How does a small protein cover exposed greasy side chains when charged ones sit right beside them? That is the problem posed by our target, a DUF6508 domain-containing protein from Pseudomonas, whose site mixes phenylalanines, leucines and a tryptophan with arginines and acidic groups. Every structure and outcome here comes from computer prediction, and none has been confirmed by experiment.

Here is the target: MGFLKRVKGLFAKPEVAAQAWPGPAEIDELLAYLPLLYPGGGAIRTSEVHGDNPWPVYVPVVTDFFAVLARDCWQDLGYSIEAGHVVRDDPARLDHADLAQLRSQLTYCCRGERFCDGHWRAMIEQGHVLRILQRLEQLR

And here is the starting binder, a three-helix miniprotein of 76 residues: MNLENVEKIKPKIEDEALFMVRKYAKEYGDQLITLKLVAEELKSRSEANKGKPSEEKRFIMNELIEELEDEIKSLE

Modelled complex:
């Protein structure tokens, strides 16, 4: 189905959506990745090196983690890329983040790869995912 | 530029553009405003110096921008 046809479909059929929200089971599922992504506190190696590809080929645990984040309960339609940058660059802002703010940051981590090859790697290896999950664990 | 990679990446870029459409449609409730904002955001991301998209992604983004601009003209 072509892009513009899909766009027009969105305007022809008004969206009536109950807001999906992560419950305890979804939070626990996501937090199970904390020791898998950060064994011993340091980030795993996120990707394989392939000589022909200019972008990372992610290891299964990374692709699985972001597949969980792609679910509607974690995808914040109102997220802001600029706010994502601000929090990434000033992680102390996460000290008091509530679930809604964490959900927005997780959306930022998830969706940035679509435009920027290596965004997932940066989010994991620079510790942004770590700090979000640690805060989420505090809120559980 | 690798055309096989373009075909693999294209659905992902289109999905993100549709996510933008849903966002701005919800916020503004107006088709013309929504399409203009999506086209502008795609242009901004295509031209970014930080987090610069790959050649394949820029190609796809530019195609989507052209489709959006044509639709905008048809609505104006």
């Amino acid at each position: 189905m072509g892009f513009l046809k899909r766009v027009k479909g969105l305007f022809a059929k008004p969206e009536v959506a109950a807001q999906a929200w992560p419950g305890p089971a979804e939070i626990d599922e996501l937090l199970a990745y904390l020791p898998l992504l950060y064994p011993g506190g340091g980030a795993i190696r996120t990707s394989e090196v392939h000589g022909d590809n200019p972008w990372p080929v992610y290891v299964p645990v990374v692709t699985d983690f972001f597949a969980v984040l792609a679910r509607d309960c974690w995808q914040d339609l109102g997220y802001s890329i600029e706010a994502g940058h601000v929090v990434r660059d000033d992680p102390a802002r996460l000290d008091h983040a509530d679930l809604a703010q964490l959900r927005s940051q997780l959306t930022y981590c998830c969706r940035g790869e679509r435009f920027c090859d290596g965004h997932w790697r940066a989010m994991i290896e620079q510790g942004h995912v770590l700090r979000i999950l640690q805060r989420l664990e505090q809120l559980r | 530029m690798n055309l096989e990679n373009v075909e693999k990446i294209k659905p992902k870029i289109e999905d993100e553009a549709l996510f933008m459409v849903r966002k701005y449609a919800k916020e503004y409730g107006d088709q013309l405003i929504t399409l203009k904002l999506v086209a502008e955001e795609l242009k901004s991301r295509s031209e970014a110096n930080k987090g610069k998209p790959s050649e394949e992604k820029r190609f796809i983004m530019n195609e989507l921008i052209e489709e959006l601009e044509d639709e905008i003209k048809s609505l104006e």

The binder's first helix lies against a helical stretch of the target running from Phe3 to Phe11, and also reaches target Trp55, Leu77, Tyr79, Arg111, Arg114 and Phe115. Its other helices add contacts, largely around the phenylalanines. A mutation is carried forward only when the variant outperforms the best design so far.

We begin with K8E, in the first helix, which performs about the same as the starting design in silico. Neither lysine nor glutamate keeps a steady contact with the target, which may be why reversing the charge matters so little.

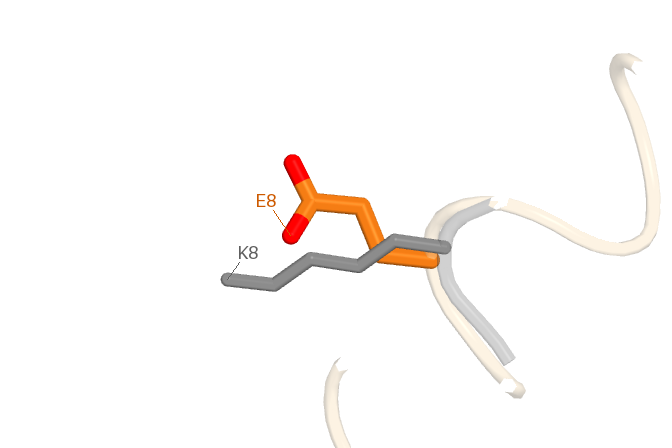
Close-up of K8E, with the old side chain gray and the new one orange; target residues, blue in these views, are too distant here to be drawn. In every panel, a dashed line is a polar contact in that particular model; some don't hold up in repeat predictions, and the text doesn't count them.

Round two, M61Y in the third helix, underperforms in silico. The methionine rests against target Phe115, whereas the tyrosine finds no lasting partner, and binder Met20 loses that ring too. A rigid aromatic side chain probably fits poorly where a flexible one lay.

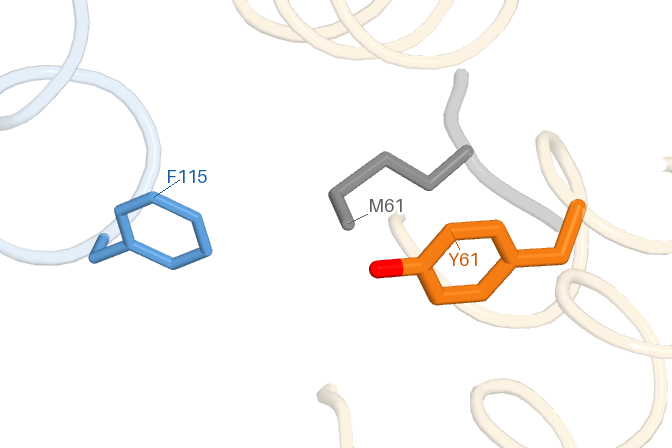
M61Y is shown beside target Phe115.

Next comes L18K, in the first helix, and it underperforms the starting design. The leucine nestles among target Phe3, Arg6 and Val7; with lysine, the binder cannot be placed reliably. A positive charge is presumably unwelcome between nonpolar groups and an arginine.

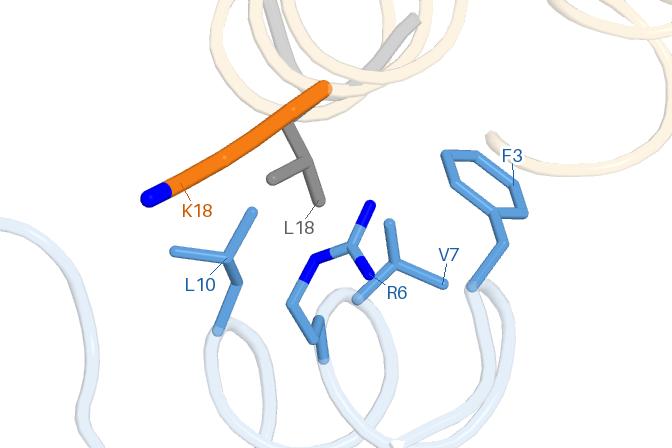
L18K is shown with target Phe3, Arg6, Val7 and Leu10.

With N5L, near the start of the first helix, computed performance is essentially unchanged. Asparagine and leucine both lean on target Trp55, so a greasier side chain brings no evident benefit here. We keep the asparagine.

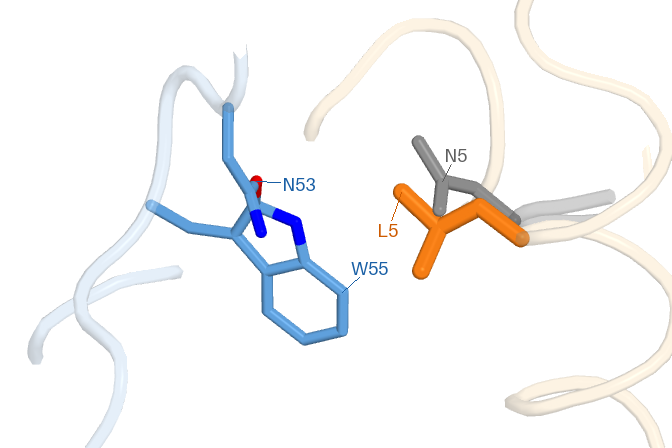
N5L appears next to target Asn53 and Trp55.

Round five puts L64E in the third helix and comes out about level in silico. Glutamate lies against target Phe3 as leucine did, while binder Glu67 picks up contact with that ring and a hydrogen bond to the backbone of target Leu4. Those additions may offset the loss of nonpolar surface.

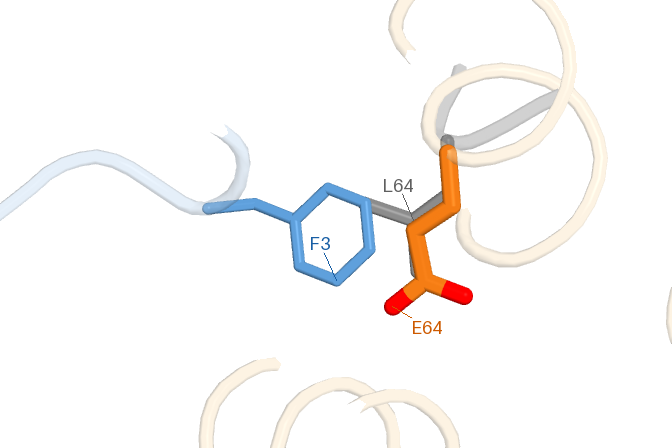
L64E is shown beside target Phe3.

Now two first-helix mutations together, E16W and R22H: the pair underperforms by a wide margin in silico. Binder Glu16 had formed a salt bridge with target Arg111, and binder Arg22 had paired with target Glu15 while lying along target Leu10 and Leu77. The variant has no dependable modelled position, and we cannot divide the blame between its mutations.

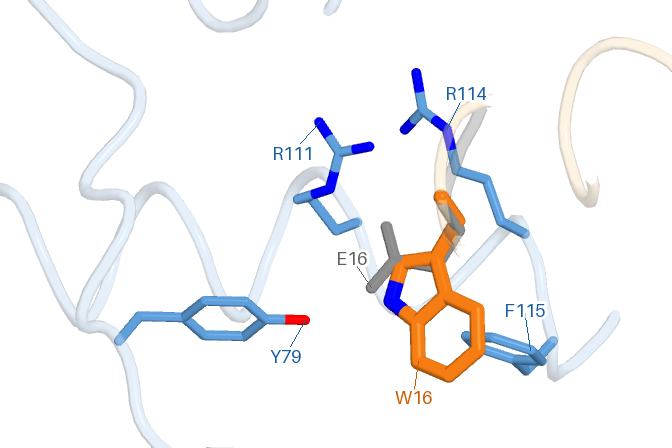
E16W, laid onto the earlier design's pose, is shown with target Tyr79, Arg111, Arg114 and Phe115.

In round seven, L18W underperforms the starting design. Tryptophan keeps the leucine's target partners, Phe3, Arg6 and Val7, and adds Leu10. But binder Val21 loses target Leu10 and Phe11, and binder Glu14 loses target Phe3. The large ring seems to make room for itself at its neighbours' expense.

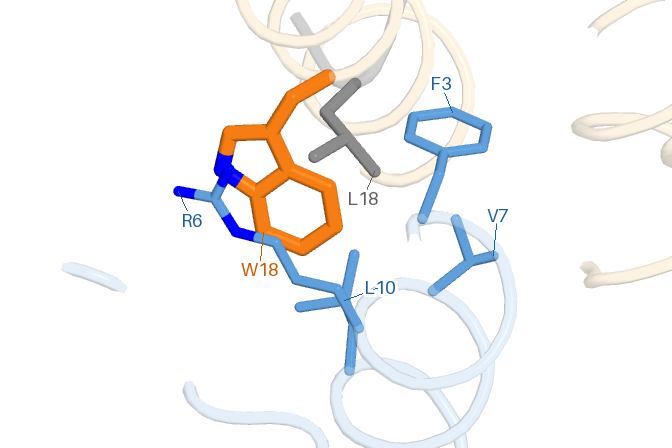
L18W appears among target Phe3, Arg6, Val7 and Leu10.

Then we have E16R alone, which underperforms in silico. The glutamate sits against target Arg111, Arg114 and Phe115, and with arginine the prediction settles on no trustworthy arrangement. The likely reason is electrostatic: a cation replaces the anion beside the target's arginines.

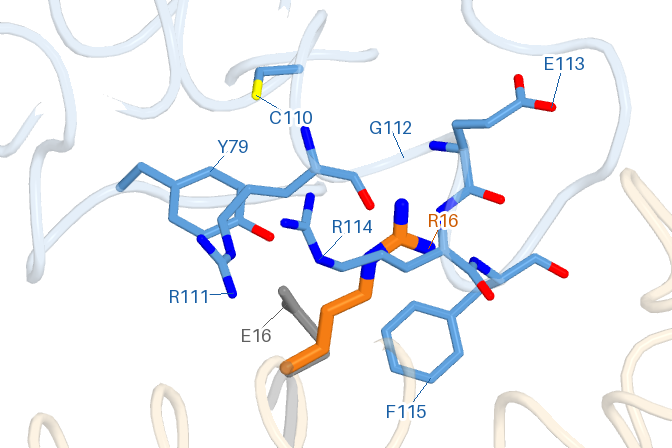
E16R, laid onto the earlier design's pose, is shown with target residues including Arg111, Arg114 and Phe115.

Round nine, R22E, underperforms the best design so far. Glutamate still touches target Leu77 and reaches Val16, but gives up the arginine's contact with target Leu10 and its salt bridge to target Glu15. That bridge also vanishes in rounds four and five at no apparent cost, so lost packing or repulsion between acids may be the better explanation.

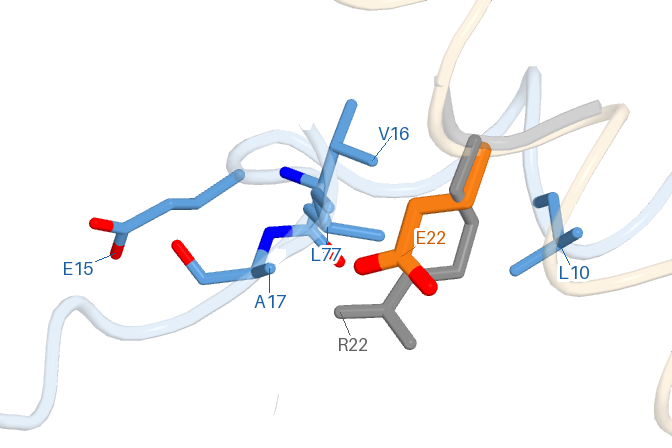
R22E is shown with target Leu10, Glu15, Val16 and Leu77.

The conservative mutation M61L underperforms in silico. Leucine meets target Phe115 just as methionine does, so the contacts do not explain the result. Together with the tyrosine variant, it suggests a preference for methionine's slender, flexible shape.

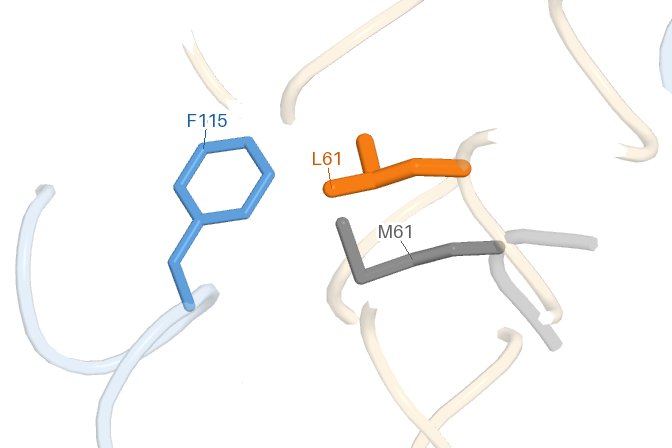
M61L appears beside target Phe115.

With K23E, in the first helix, the variant underperforms heavily in silico. The lysine donates a hydrogen bond to the backbone of target Tyr79, something a carboxylate cannot do. That loss and the reversed charge may both contribute, though the new complex is too uncertain to inspect.

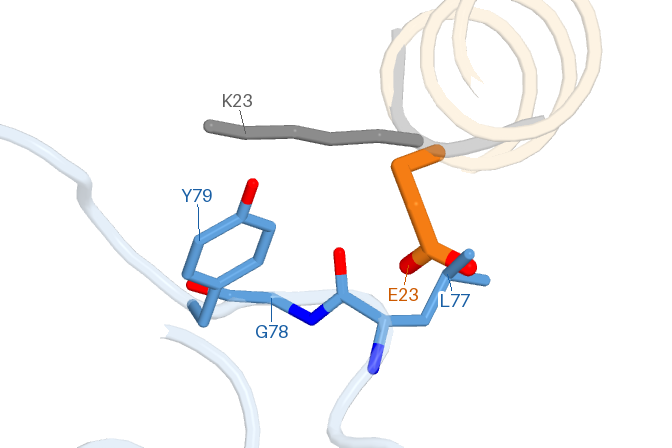
K23E, laid onto the earlier design's pose, is shown with target Leu77, Gly78 and Tyr79.

Round twelve makes I9V in the first helix, and it outperforms the starting design in silico. The isoleucine has no consistent target contact, yet the smaller valine settles against target Trp55. Perhaps trimming one carbon lets this end of the helix sit more comfortably by the ring. This becomes the best design so far, and we carry Val9 forward.

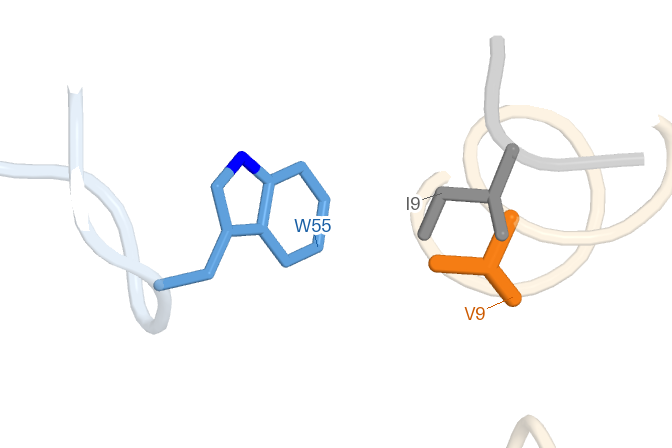
I9V is shown next to target Trp55.

On that background, E16D greatly underperforms in silico. Aspartate retains the salt bridge to target Arg111 and the contacts with Arg114 and Phe115, but no longer packs along Arg111. Binder Glu14 also loses its bridge to target Arg6. Charge alone appears insufficient, and glutamate's extra methylene probably supplies needed reach and packing.

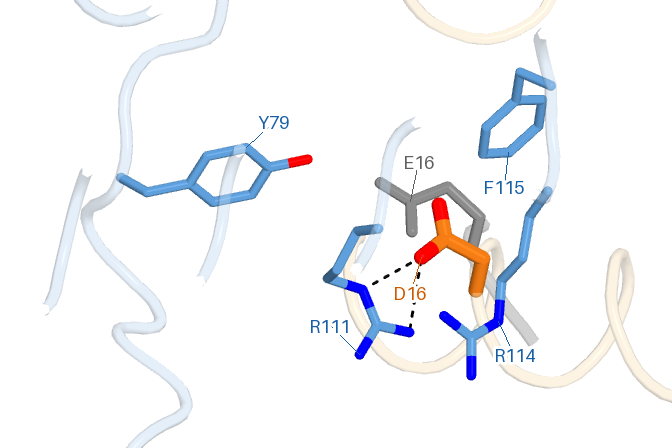
E16D appears with target Tyr79, Arg111, Arg114 and Phe115.

One position earlier, D15L underperforms the best design so far by a large margin. The aspartate pairs with target Arg6 in the current model, as it did with target Arg111 and Arg114 at the start. Leucine yields no reliable placement, which suggests that this arginine-rich region needs the negative charge.

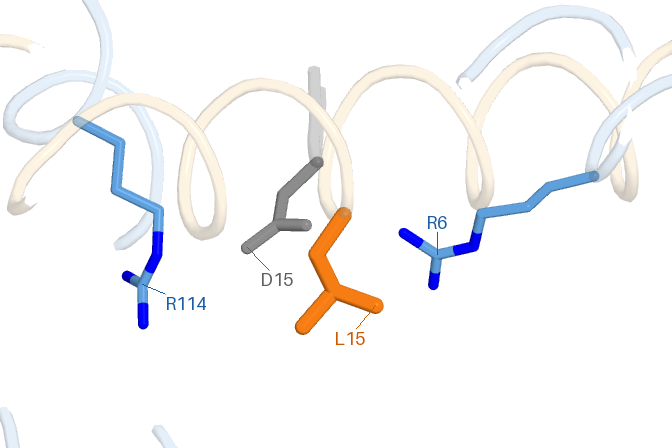
D15L is shown with target Arg6 and Arg114.

Round fifteen is A17I, also in the first helix, and it underperforms in silico. Both side chains touch target Phe3, but with isoleucine present, binder Leu18 leaves that ring and meets target Leu10. The branched side chain may crowd a spot where a methyl group is enough.

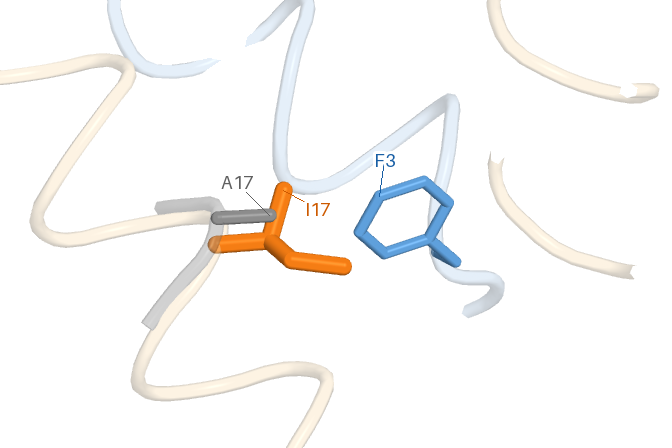
A17I appears beside target Phe3.

Next, K12D and A25Y enter the first helix together, and the variant outperforms the best design so far in silico. Binder position 12 only grazes target Arg114 before and after, while tyrosine takes over alanine's contact with target Phe11. Binder Leu35 now joins in on that ring, and binder Leu18 gains target Leu10. Fuller aromatic packing and a friendlier charge near the arginine are both plausible causes, and this round cannot separate them. Both mutations stay, alongside Val9.

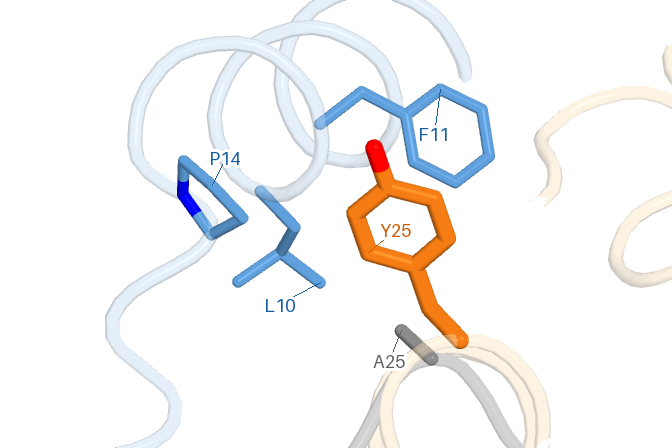
A25Y is shown with target Leu10, Phe11 and Pro14.

In round seventeen, K8L underperforms in silico. By now binder Lys8 lies against target Trp55, which leucine merely brushes. Binder Asp15 also trades its bridges with target Arg111 and Arg114 for one with Arg6. Glutamate was tolerated when position 8 made no steady contact, so the lysine's value may depend on how the helix now sits.

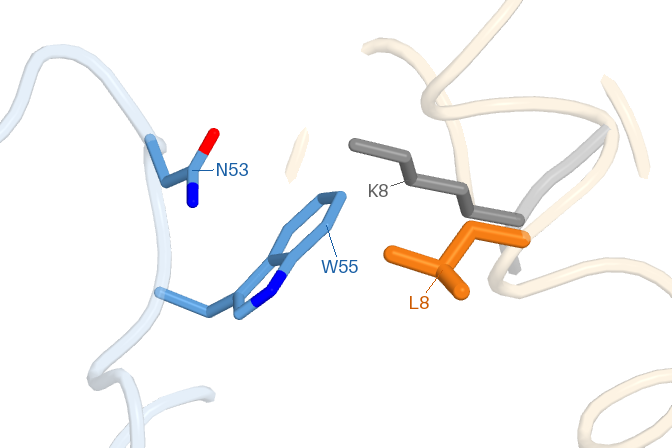
K8L appears next to target Asn53 and Trp55.

Pairing E14I in the first helix with L68T in the third leaves computed performance about where it was. Both old side chains lie against target Phe3, and the glutamate bridges to target Arg6; their replacements make only glancing contact. These interactions seem dispensable, although opposing effects could cancel. Neither mutation is kept.

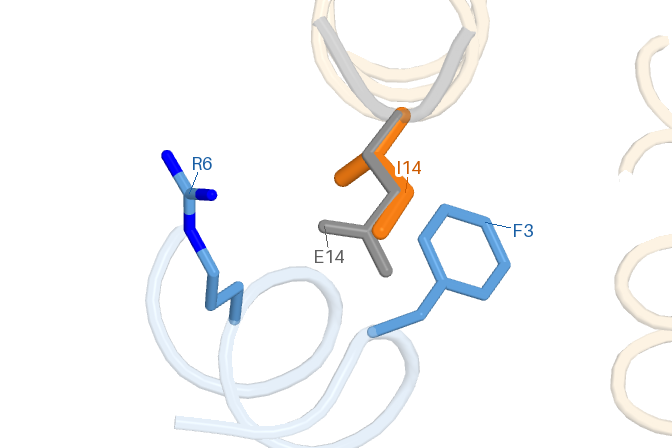
E14I is shown with target Phe3 and Arg6.

Round nineteen places P53M in the loop between the second and third helices, and it outperforms the best design so far in silico. Proline scarcely reaches target Phe115, whereas methionine packs against it. Around target Arg114, binder Asp12 gains a backbone hydrogen bond, Ile13 a packing contact and Glu16 a salt bridge, although binder Lys57 loses its hydrogen bond there. A longer side chain and a freer backbone may help the whole region settle. We keep the methionine.

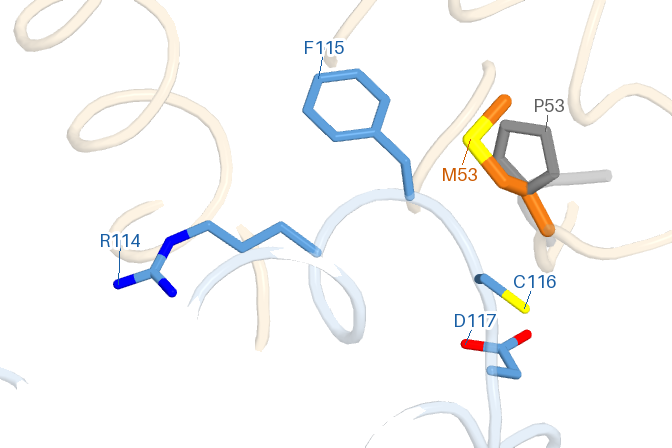
P53M appears with target Arg114, Phe115, Cys116 and Asp117.

The best design overall therefore carries I9V, K12D, A25Y and P53M. It far outperforms the start in silico, and its interface is predicted with confidence.

Here is its sequence: MNLENVEKVKPDIEDEALFMVRKYYKEYGDQLITLKLVAEELKSRSEANKGKMSEEKRFIMNELIEELEDEIKSLE

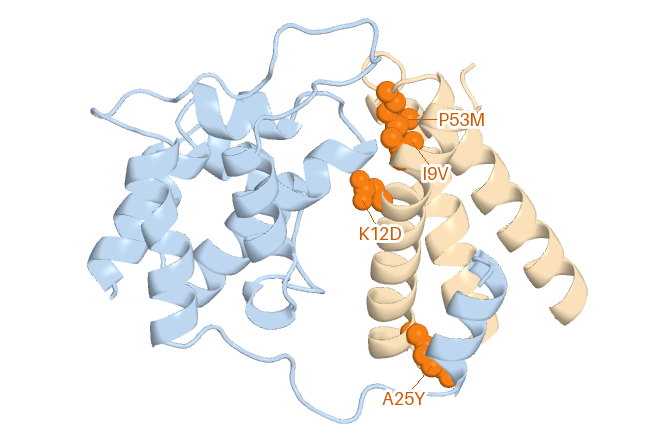
The whole final complex is shown with the target pale blue, the binder pale orange and the side chains that differ from the start as orange spheres.

So what does this target want? The predictions favor a first helix that answers the target's arginines with acids: aspartate at binder position 15 and, specifically, glutamate at 16. Further along, they favor the binder's positive Arg22 and Lys23, near target Glu15, Leu77 and Tyr79.

Around the aromatic rings, they favor carefully sized side chains. Binder Ala17 and Leu18 suit target Phe3, binder Val9 and Lys8 suit target Trp55, and binder Met53 and Met61 suit target Phe115. Binder Tyr25, against target Phe11, is favored in combination with Asp12. Binder Phe19 and Val21 also sit in the modelled interface, but remain untested.

Binder positions 5, 14, 64 and 68 look more forgiving. What the predictions advise against is reversing the charges at 16, 22 or 23, removing the acid at 15, shortening the one at 16, putting lysine at 18, adding bulk at 17 or 18, and exchanging the methionine at 61 for a less flexible shape.